# Design review: a nanobody against a Roseobacteraceae serine protease

The target is a serine protease from Roseobacteraceae.

Target sequence: MLNGLRAEAGLAPLSASSALEKAARRHARDMARRGFFAHSGSDGSDVMDRARRAGYRPCQIAENIAKGQRSVEEVVADWMTSPGHRRNMLNDGVRDYGMVRGDGNVWVLVLGRDGC

Starting nanobody, numbered sequentially along the chain: QVQLQESGGGLVQAGGSLRLSCAASGRVDGILLEGWFRQAPGKEREFVAAVLVRTGNTYNADSVKGRFTISRDNAKNTVSLQMNSLKPEDTAVYYCAALVFDPNKERFTLYWGQGTQVTVSS

Predicted structure:
């Protein structure tokens, strides 16, 4: 659905990245295990730090988080109603993504570009 | 403002079929995405199916893949859900939803219909 919405906006599709998915999964797990909901990790990391630790070399990075949605379609539609989250998903400068649904229906989407 | 009106719900035996329809009225030219959610008694609302208006790409929940087909009539601003091989666990209130861009406010809003009951008896 993310790439479908990008196509509606005339944007190129994003490629799935195992590194960005790993970064997303670690943060989703951190939030679920530690019972918090924030872009900052429990260790003080930001999304840039987490992407680098996962083996990505980001020149651009962005993150959307959500909690409670029961499907990818629901969470992506809800993010479209939020200007900041929408801007991240429809960013023309990113090339790759990683998206996970963690325990407690915690959602993390990491969007990135390497090799700038 | 967009208004959504569902129709086609009812009682059907397991293995049967129903077709739901949702007519959109008002400022319908901003509709980007249309779809269906459902809510069974005592359960949270769950996604069923959606269609992108311009490209026609469709998305289905895993629980209904191969059984339900979403389609849209762009001329009538009507989205339909063909439900085949119905099961008792498909019993729910089915809600139409639309994601609509308001160019004056430069915002998307998610609109909901009032729902239509689908009951599948064994």
């Amino acid at each position: 659905m993310l790439n479908g919405l990008r196509a509606e906006a005339g944007l190129a599709p994003l490629s799935a990245s195992s590194a960005l998915e790993k970064a997303a999964r670690r943060h989703a797990r951190d939030m679920a295990r530690r019972g918090f909901f924030a872009h900052s990790g429990s260790d003080g990391s930001d999304v840039m730090d987490r992407a680098r630790r996962a083996g990505y070399r980001p020149c651009q990075i962005a993150e959307n988080i959500a909690k409670g949605q029961r499907s990818v379609e629901e969470v992506v539609a809800d993010w479209m109603t939020s200007p900041g989250h929408r801007r991240n998903m429809l960013n023309d400068g990113v090339r790759d993504y990683g998206m996970v649904r963690g325990d407690g229906n915690v959602w993390v989407l990491v969007l990135g570009r390497d090799g700038c | 403002q967009v208004q959504l009106q569902e129709s086609g719900g009812g009682l059907v035996q397991a293995g049967g079929s129903l077709r739901l329809s949702c007519a959109a009225s008002g400022r319908v030219d901003g509709i980007l995405l249309e779809g269906w959610f459902r809510q069974a008694p005592g359960k949270e609302r769950e996604f069923v199916a959606a269609v992108l208006v311009r490209t026609g790409n469709t998305y289905n929940a895993d629980s209904v893949k191969g059984r339900f087909t979403i389609s849209r009539d762009n001329a009538k601003n009507t989205v339909s859900l063909q439900m085949n091989s119905l099961k008792p666990e498909d019993t729910a209130v089915y809600y139409c939803a639309a994601l609509v861009f308001d160019p004056n406010k430069e915002r998307f809003t998610l609109y909901w219909g009032q729902g239509t009951q689908v009951t599948v008896s064994s």

Every structure and binding outcome described here is a computational prediction, not a measurement.

## The hydrophobic contacts around target Met1 and Met80

Step 1. With L33P+R54D+Y59F+L99Q, predicted binding comes out far weaker than for the parent, the best design so far, here the starting nanobody. The parent's Leu33 and Tyr59 rest against target Met1, its Leu99 meets target Met80, and its Arg54 forms a salt bridge and hydrogen bonds with target Glu8. The variant has no reliable placement. Charge reversal near Glu8 and a polar group near Met80 are plausible costs, but neither is isolated.

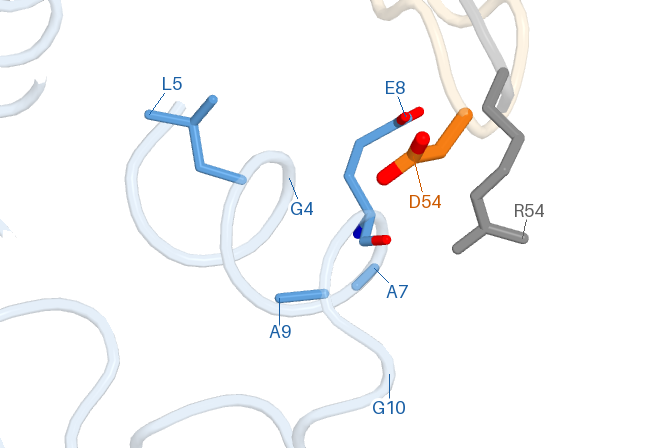
R54D overlaid on the parent's pose near target Ala7, Glu8 and Ala9, with the old side chain gray, the new one orange and target residues blue. These views use one predicted model apiece and draw its polar contacts as dashes; some don't hold up in repeat predictions, and the text doesn't count them.

Step 2. The binder with L33V+L99I+R107F+L110R is expected to bind less avidly than the parent. Besides the two leucines facing target methionines, this replaces binder Arg107, which has no stable partner, and Leu110, which grazes target Asp78 and Thr81. The new complex is too uncertain to show which mutation matters.

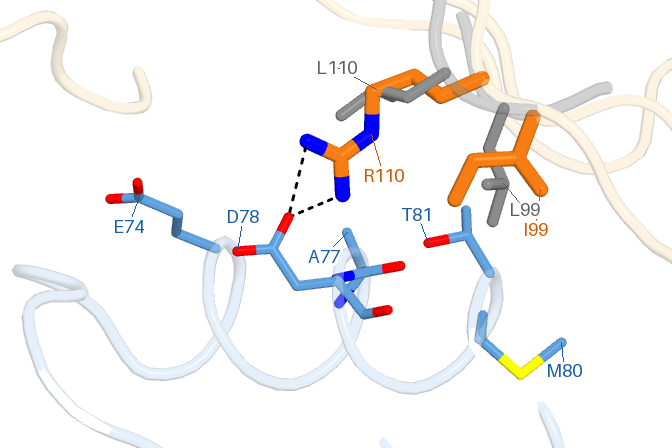
L110R+L99I beside target Asp78, Met80 and Thr81.

Step 3. The prediction suggests that L33F+L110R weakens binding. Phenylalanine keeps the position facing target Met1 hydrophobic, and arginine could in principle pair with target Asp78, but no dependable pose supports either contact.

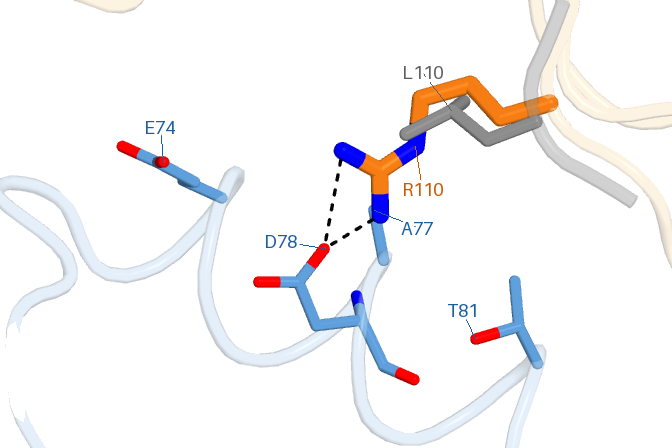
L110R near target Ala77, Asp78 and Thr81.

Step 4. With L33V+L99I+F108I, computed binding comes out far weaker. The parent's Phe108 lies against target Met80, Thr81 and Arg86, while the variant cannot be placed with confidence. Step 2 shares the other two mutations and loses less, which hints that the broad aromatic ring matters, although the comparison does not isolate it.

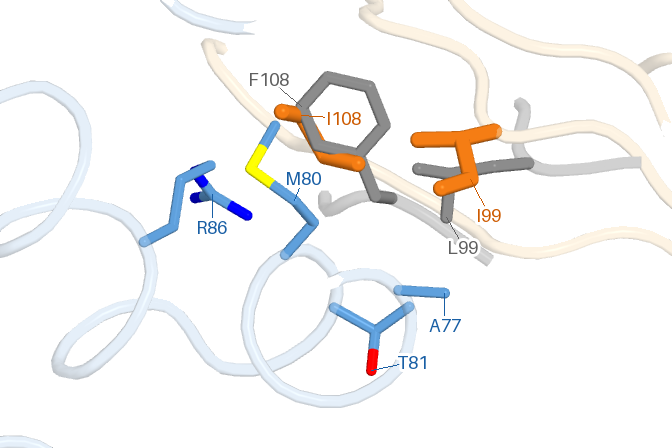
F108I+L99I beside target Met80, Thr81 and Arg86.

## CDR2 and the target helix bearing Glu8

Step 5. The binder with L52I should, by prediction, bind less avidly than the parent. Binder Leu52 sits against target Gly4, Leu5 and Glu8. Isoleucine moves the side-chain branch toward the backbone, which may fit this parent less well, though there is no trustworthy new pose to check.

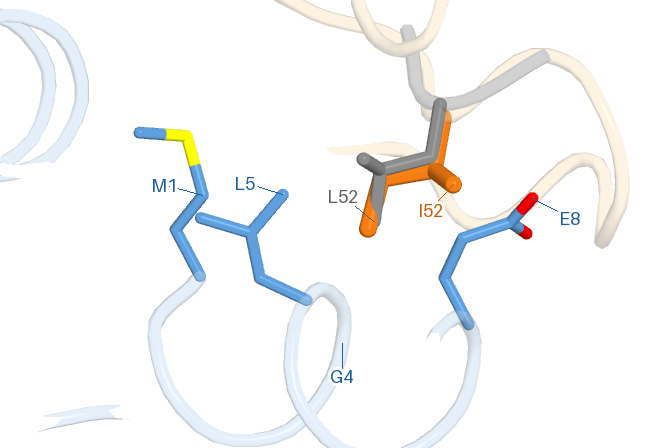
L52I among target Gly4, Leu5 and Glu8.

Step 6. The expectation is that R54K leaves binding about unchanged. Binder Lys54 keeps a backbone hydrogen bond and packing with target Glu8, but loses arginine's salt bridge and its bond to the Glu8 backbone. The charge pair therefore seems dispensable.

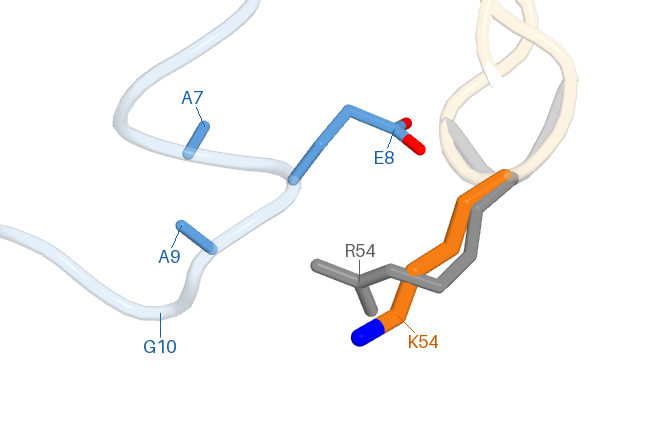
R54K next to target Ala7, Glu8 and Ala9.

Step 7. With N57K, modelled binding comes out far weaker. Binder Asn57 only brushes target Gly4, and the lysine variant finds no convincing placement. So slight a contact does not explain so large a loss.

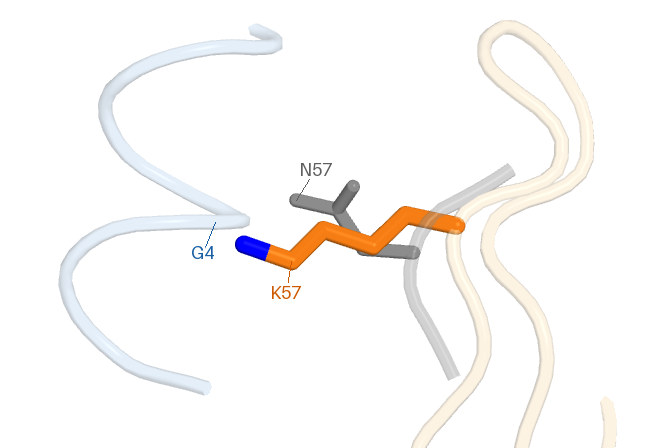
N57K near target Gly4.

## CDR3 and CDR2 across the target helices

Step 8. The binder with V100A is predicted to bind far more avidly, and it replaces the starting nanobody as parent. Neither valine nor alanine at this CDR3 position touches the target consistently, so contacts do not explain the gain. The smaller side chain may help the loop adopt a suitable shape.

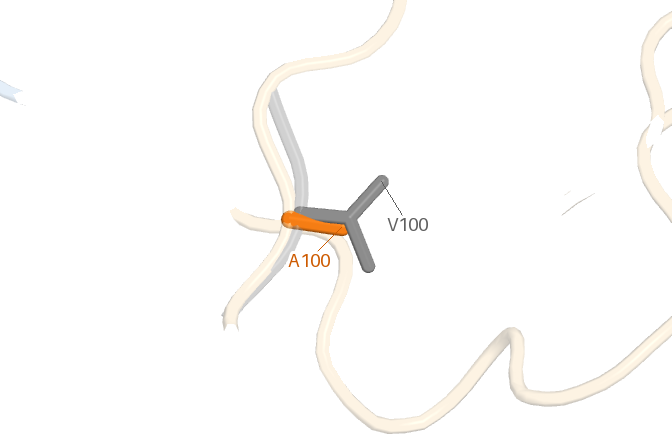
V100A, with no target residue close enough to be drawn.

Step 9. The calculation suggests that L52F+T55Q+Y59S+L99R greatly weakens binding. The parent's Leu52 and Thr55 engage target Glu8, its Tyr59 covers target Met1 and Glu73, and its Leu99 meets target Met80. The variant's pose is unresolved. Added bulk against the helix, a lost ring and a charge beside methionine could each contribute.

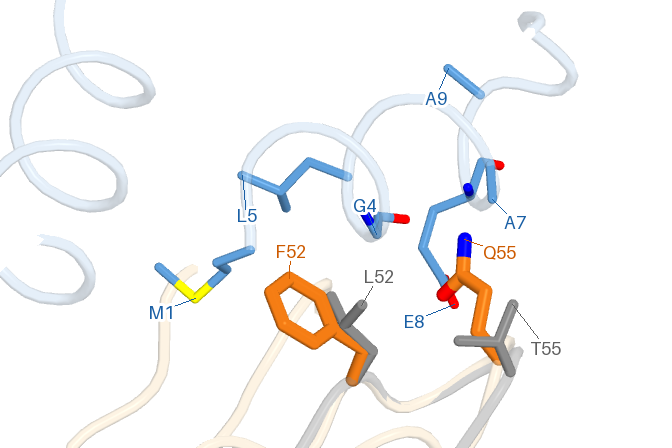
L52F+T55Q overlaid on the parent's pose near target Gly4, Leu5 and Glu8.

Step 10. With F108Y+T109L, predicted binding comes out stronger, and both mutations are carried forward. Binder Tyr108 keeps phenylalanine's contacts with target Met80 and Arg86, while binder Leu109, like the threonine before it, only skims target Thr81. The ring is preserved, but the unchanged contacts leave the gain unexplained.

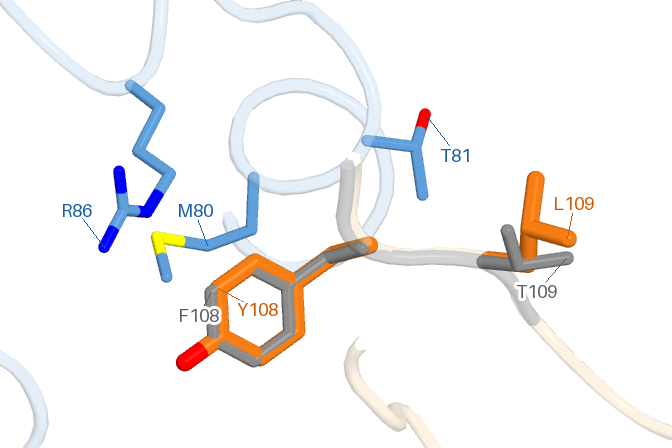
F108Y+T109L beside target Met80, Thr81 and Arg86.

Step 11. The binder with Y59K+Y108N is expected to bind far less avidly than the parent. Binder Lys59 loses target Met1 and scarcely reaches Glu73. Binder Asn108 trades packing against target Met80 and Arg86 for a hydrogen bond to the Met80 backbone. Elsewhere, binder Leu32 loses target Leu5 and Glu8. The new bond apparently cannot make up for the lost packing.

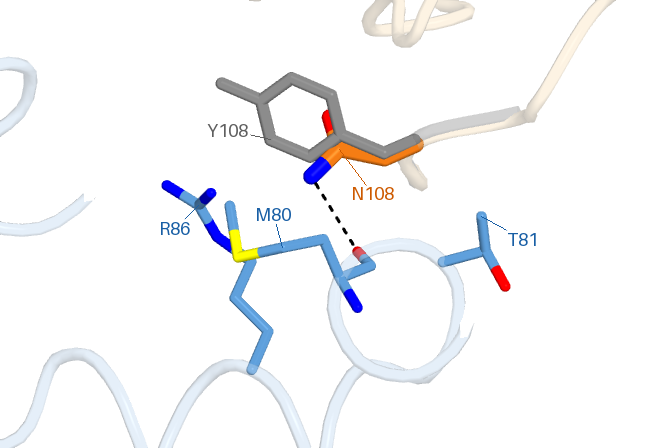
Y108N near target Met80, Thr81 and Arg86.

Step 12. The prediction is that V53T+L99I+R107E+L110A strengthens binding, so this becomes the parent. Binder Glu107 forms a salt bridge with target Arg87, replacing arginine's contact with target Pro83. Binder Thr53 gains a backbone hydrogen bond to target Glu8, and binder Ile99 reaches target Arg86 as well as Met80. The short Ala110 gives up most of leucine's contact with target Thr81.

The pose also shifts: binder Leu32 moves from target Leu5 to Ala9, binder Leu33 leaves target Met1, and framework Phe37 moves from target Glu74 to Ala77 and Thr81. Better charge matching is a plausible reason for the gain, but no single mutation can take the credit.

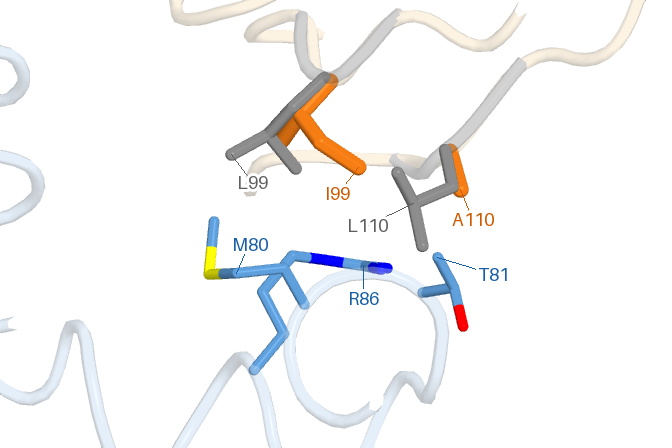
L99I+L110A near target Met80, Thr81 and Arg86, with the old binder overlaid on the new pose.

## The loops around target Glu8, Ala9 and Leu90

Step 13. With L32I+L33M+T55A, computed binding comes out stronger, and all three are kept. In CDR1, Ile32 retains target Glu8 and Ala9, and Met33 retains target Leu5. Binder Ala55 bonds to target Glu8 through its backbone, replacing threonine's side-chain bond, and binder Leu52 gains contact with target Leu5. Together the mutations may seat the loops more snugly on this helix.

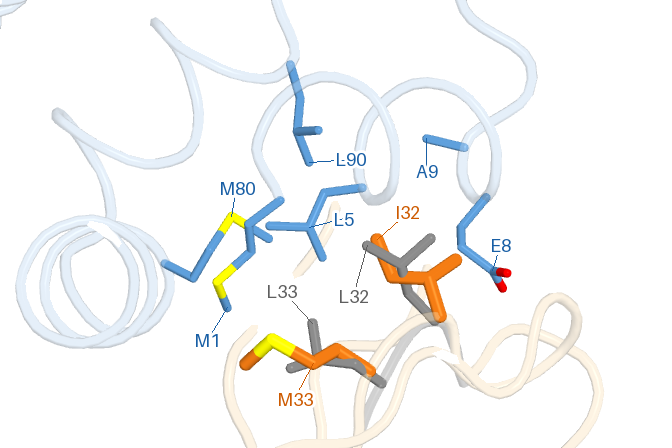
L32I+L33M beside target Leu5, Glu8 and Ala9.

Step 14. The binder with L52I+Y108R is predicted to bind about as avidly as the parent, which stays. Binder Ile52 keeps leucine's partners. The parent's Tyr108 now lies against target Ala9 and Leu90, with a backbone hydrogen bond to target Arg86. Arginine preserves all this, presumably packing through its long stem, and adds a bond to the Ala9 backbone. Binder Met33 also gains target Met80. Either the cost of L52I in step 5 depends on the parent, or Y108R offsets it.

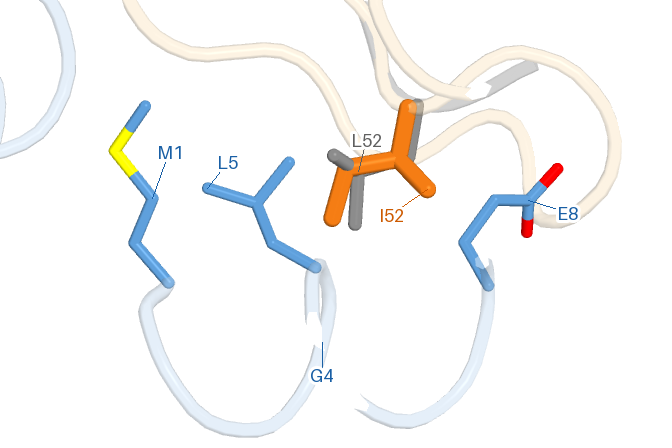
L52I among target Met1, Gly4, Leu5 and Glu8.

Step 15. The modelling suggests that I32T+T53L+Y59S+I99L greatly weakens binding. Binder Thr32 loses target Ala9, and binder Ser59 loses target Met1. Binder position 53 only grazes target Glu8 before and after, and position 99 stays on target Met80. The small polar replacements are the likelier causes, since both remove nonpolar contact.

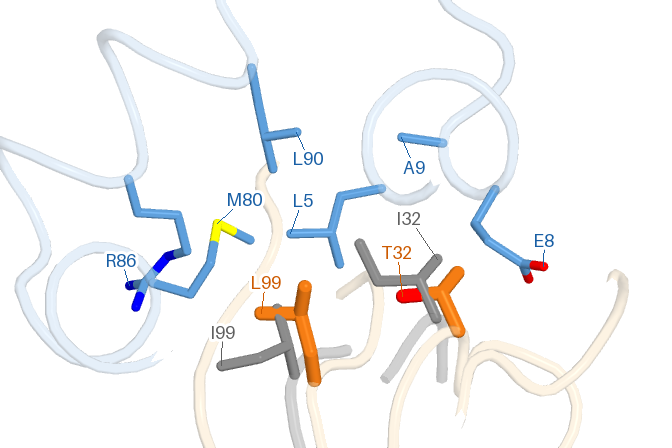
I32T+I99L near target Glu8, Ala9 and Met80.

Step 16. With I32Y+E107P+Y108V, predicted binding comes out far weaker. Binder Tyr32 keeps target Glu8 and Ala9, but binder Pro107 forfeits the salt bridge with target Arg87. Binder Val108 touches target Arg86 and Leu90 and no longer reaches Ala9. The lost charge pair, the shorter side chain and proline's constraint on the loop may all play a part.

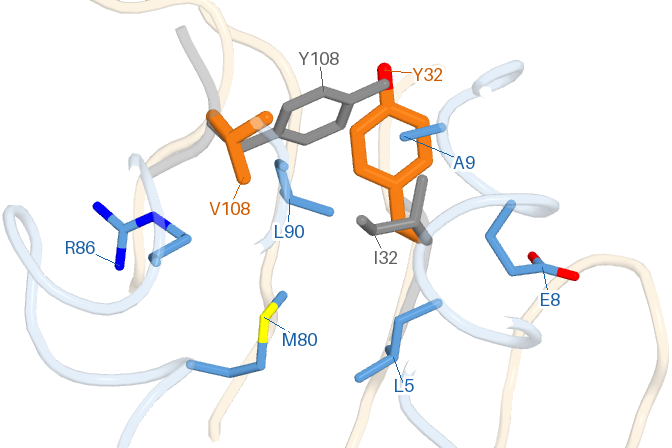
I32Y+Y108V beside target Glu8, Ala9, Arg86 and Leu90.

Step 17. The binder with T53D+R54E is expected to bind about as avidly as the parent, and is not adopted. Binder Glu54 loses arginine's packing and its bonds to the backbone of target Ala7 and Glu8, while binder Asp53 brings a like charge close to Glu8. Both new residues nevertheless bond to Glu8 through their own backbones, which may explain why acids are tolerated.

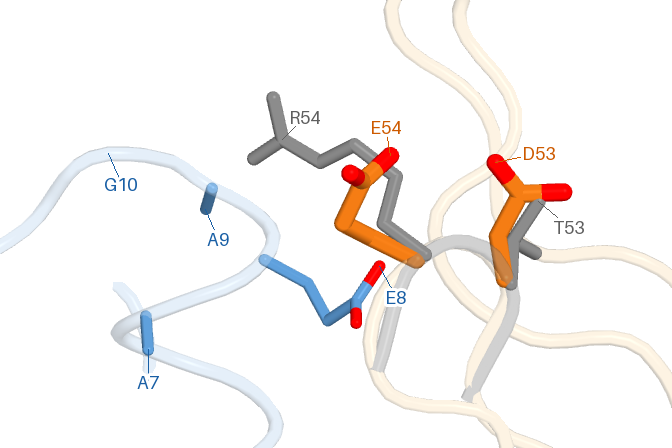
T53D+R54E next to target Ala7, Glu8 and Ala9.

## The whole interface

The best design comes from step 13 and is predicted to bind far more strongly than the start. It carries L32I+L33M+V53T+T55A+L99I+V100A+R107E+F108Y+T109L+L110A.

Final sequence: QVQLQESGGGLVQAGGSLRLSCAASGRVDGIIMEGWFRQAPGKEREFVAAVLTRAGNTYNADSVKGRFTISRDNAKNTVSLQMNSLKPEDTAVYYCAAIAFDPNKEEYLAYWGQGTQVTVSS

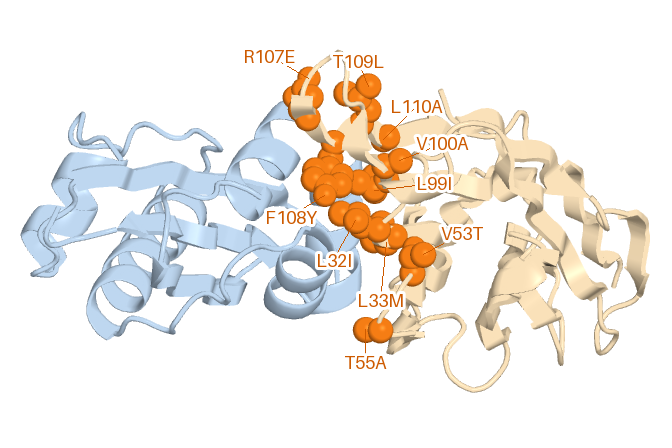
The final complex, with the target pale blue, the binder pale orange and side chains that differ from the start as orange spheres.

Along the target helix from Gly4 to Ala9, the predictions favor hydrophobic side chains at binder positions 32, 33 and 52. Target Glu8 appears to want hydrogen bonds from the CDR2 backbone around positions 54 and 55 more than a positive partner. Binder Tyr59, over target Met1 and Glu73, is worth keeping: every variant replacing it is predicted to bind far more weakly, though each has other mutations too.

On the other side, the predictions favor an aliphatic binder residue at 99 against target Met80, glutamate at 107 opposite target Arg87, and a large side chain at 108 that reaches target Ala9 and Leu90. Framework Phe37, Phe47 and Trp112 cover the target helix from Glu73 to Thr81, and remain untested. Alanine at binder position 100 is the only gain traced to a single mutation, despite lacking a steady contact.

The predictions argue against lysine at binder position 57 and, less certainly because these mutations come in groups, against small polar residues at 32 or 59, polar or charged ones at 99, proline at 107, shorter side chains at 108 and arginine at 110.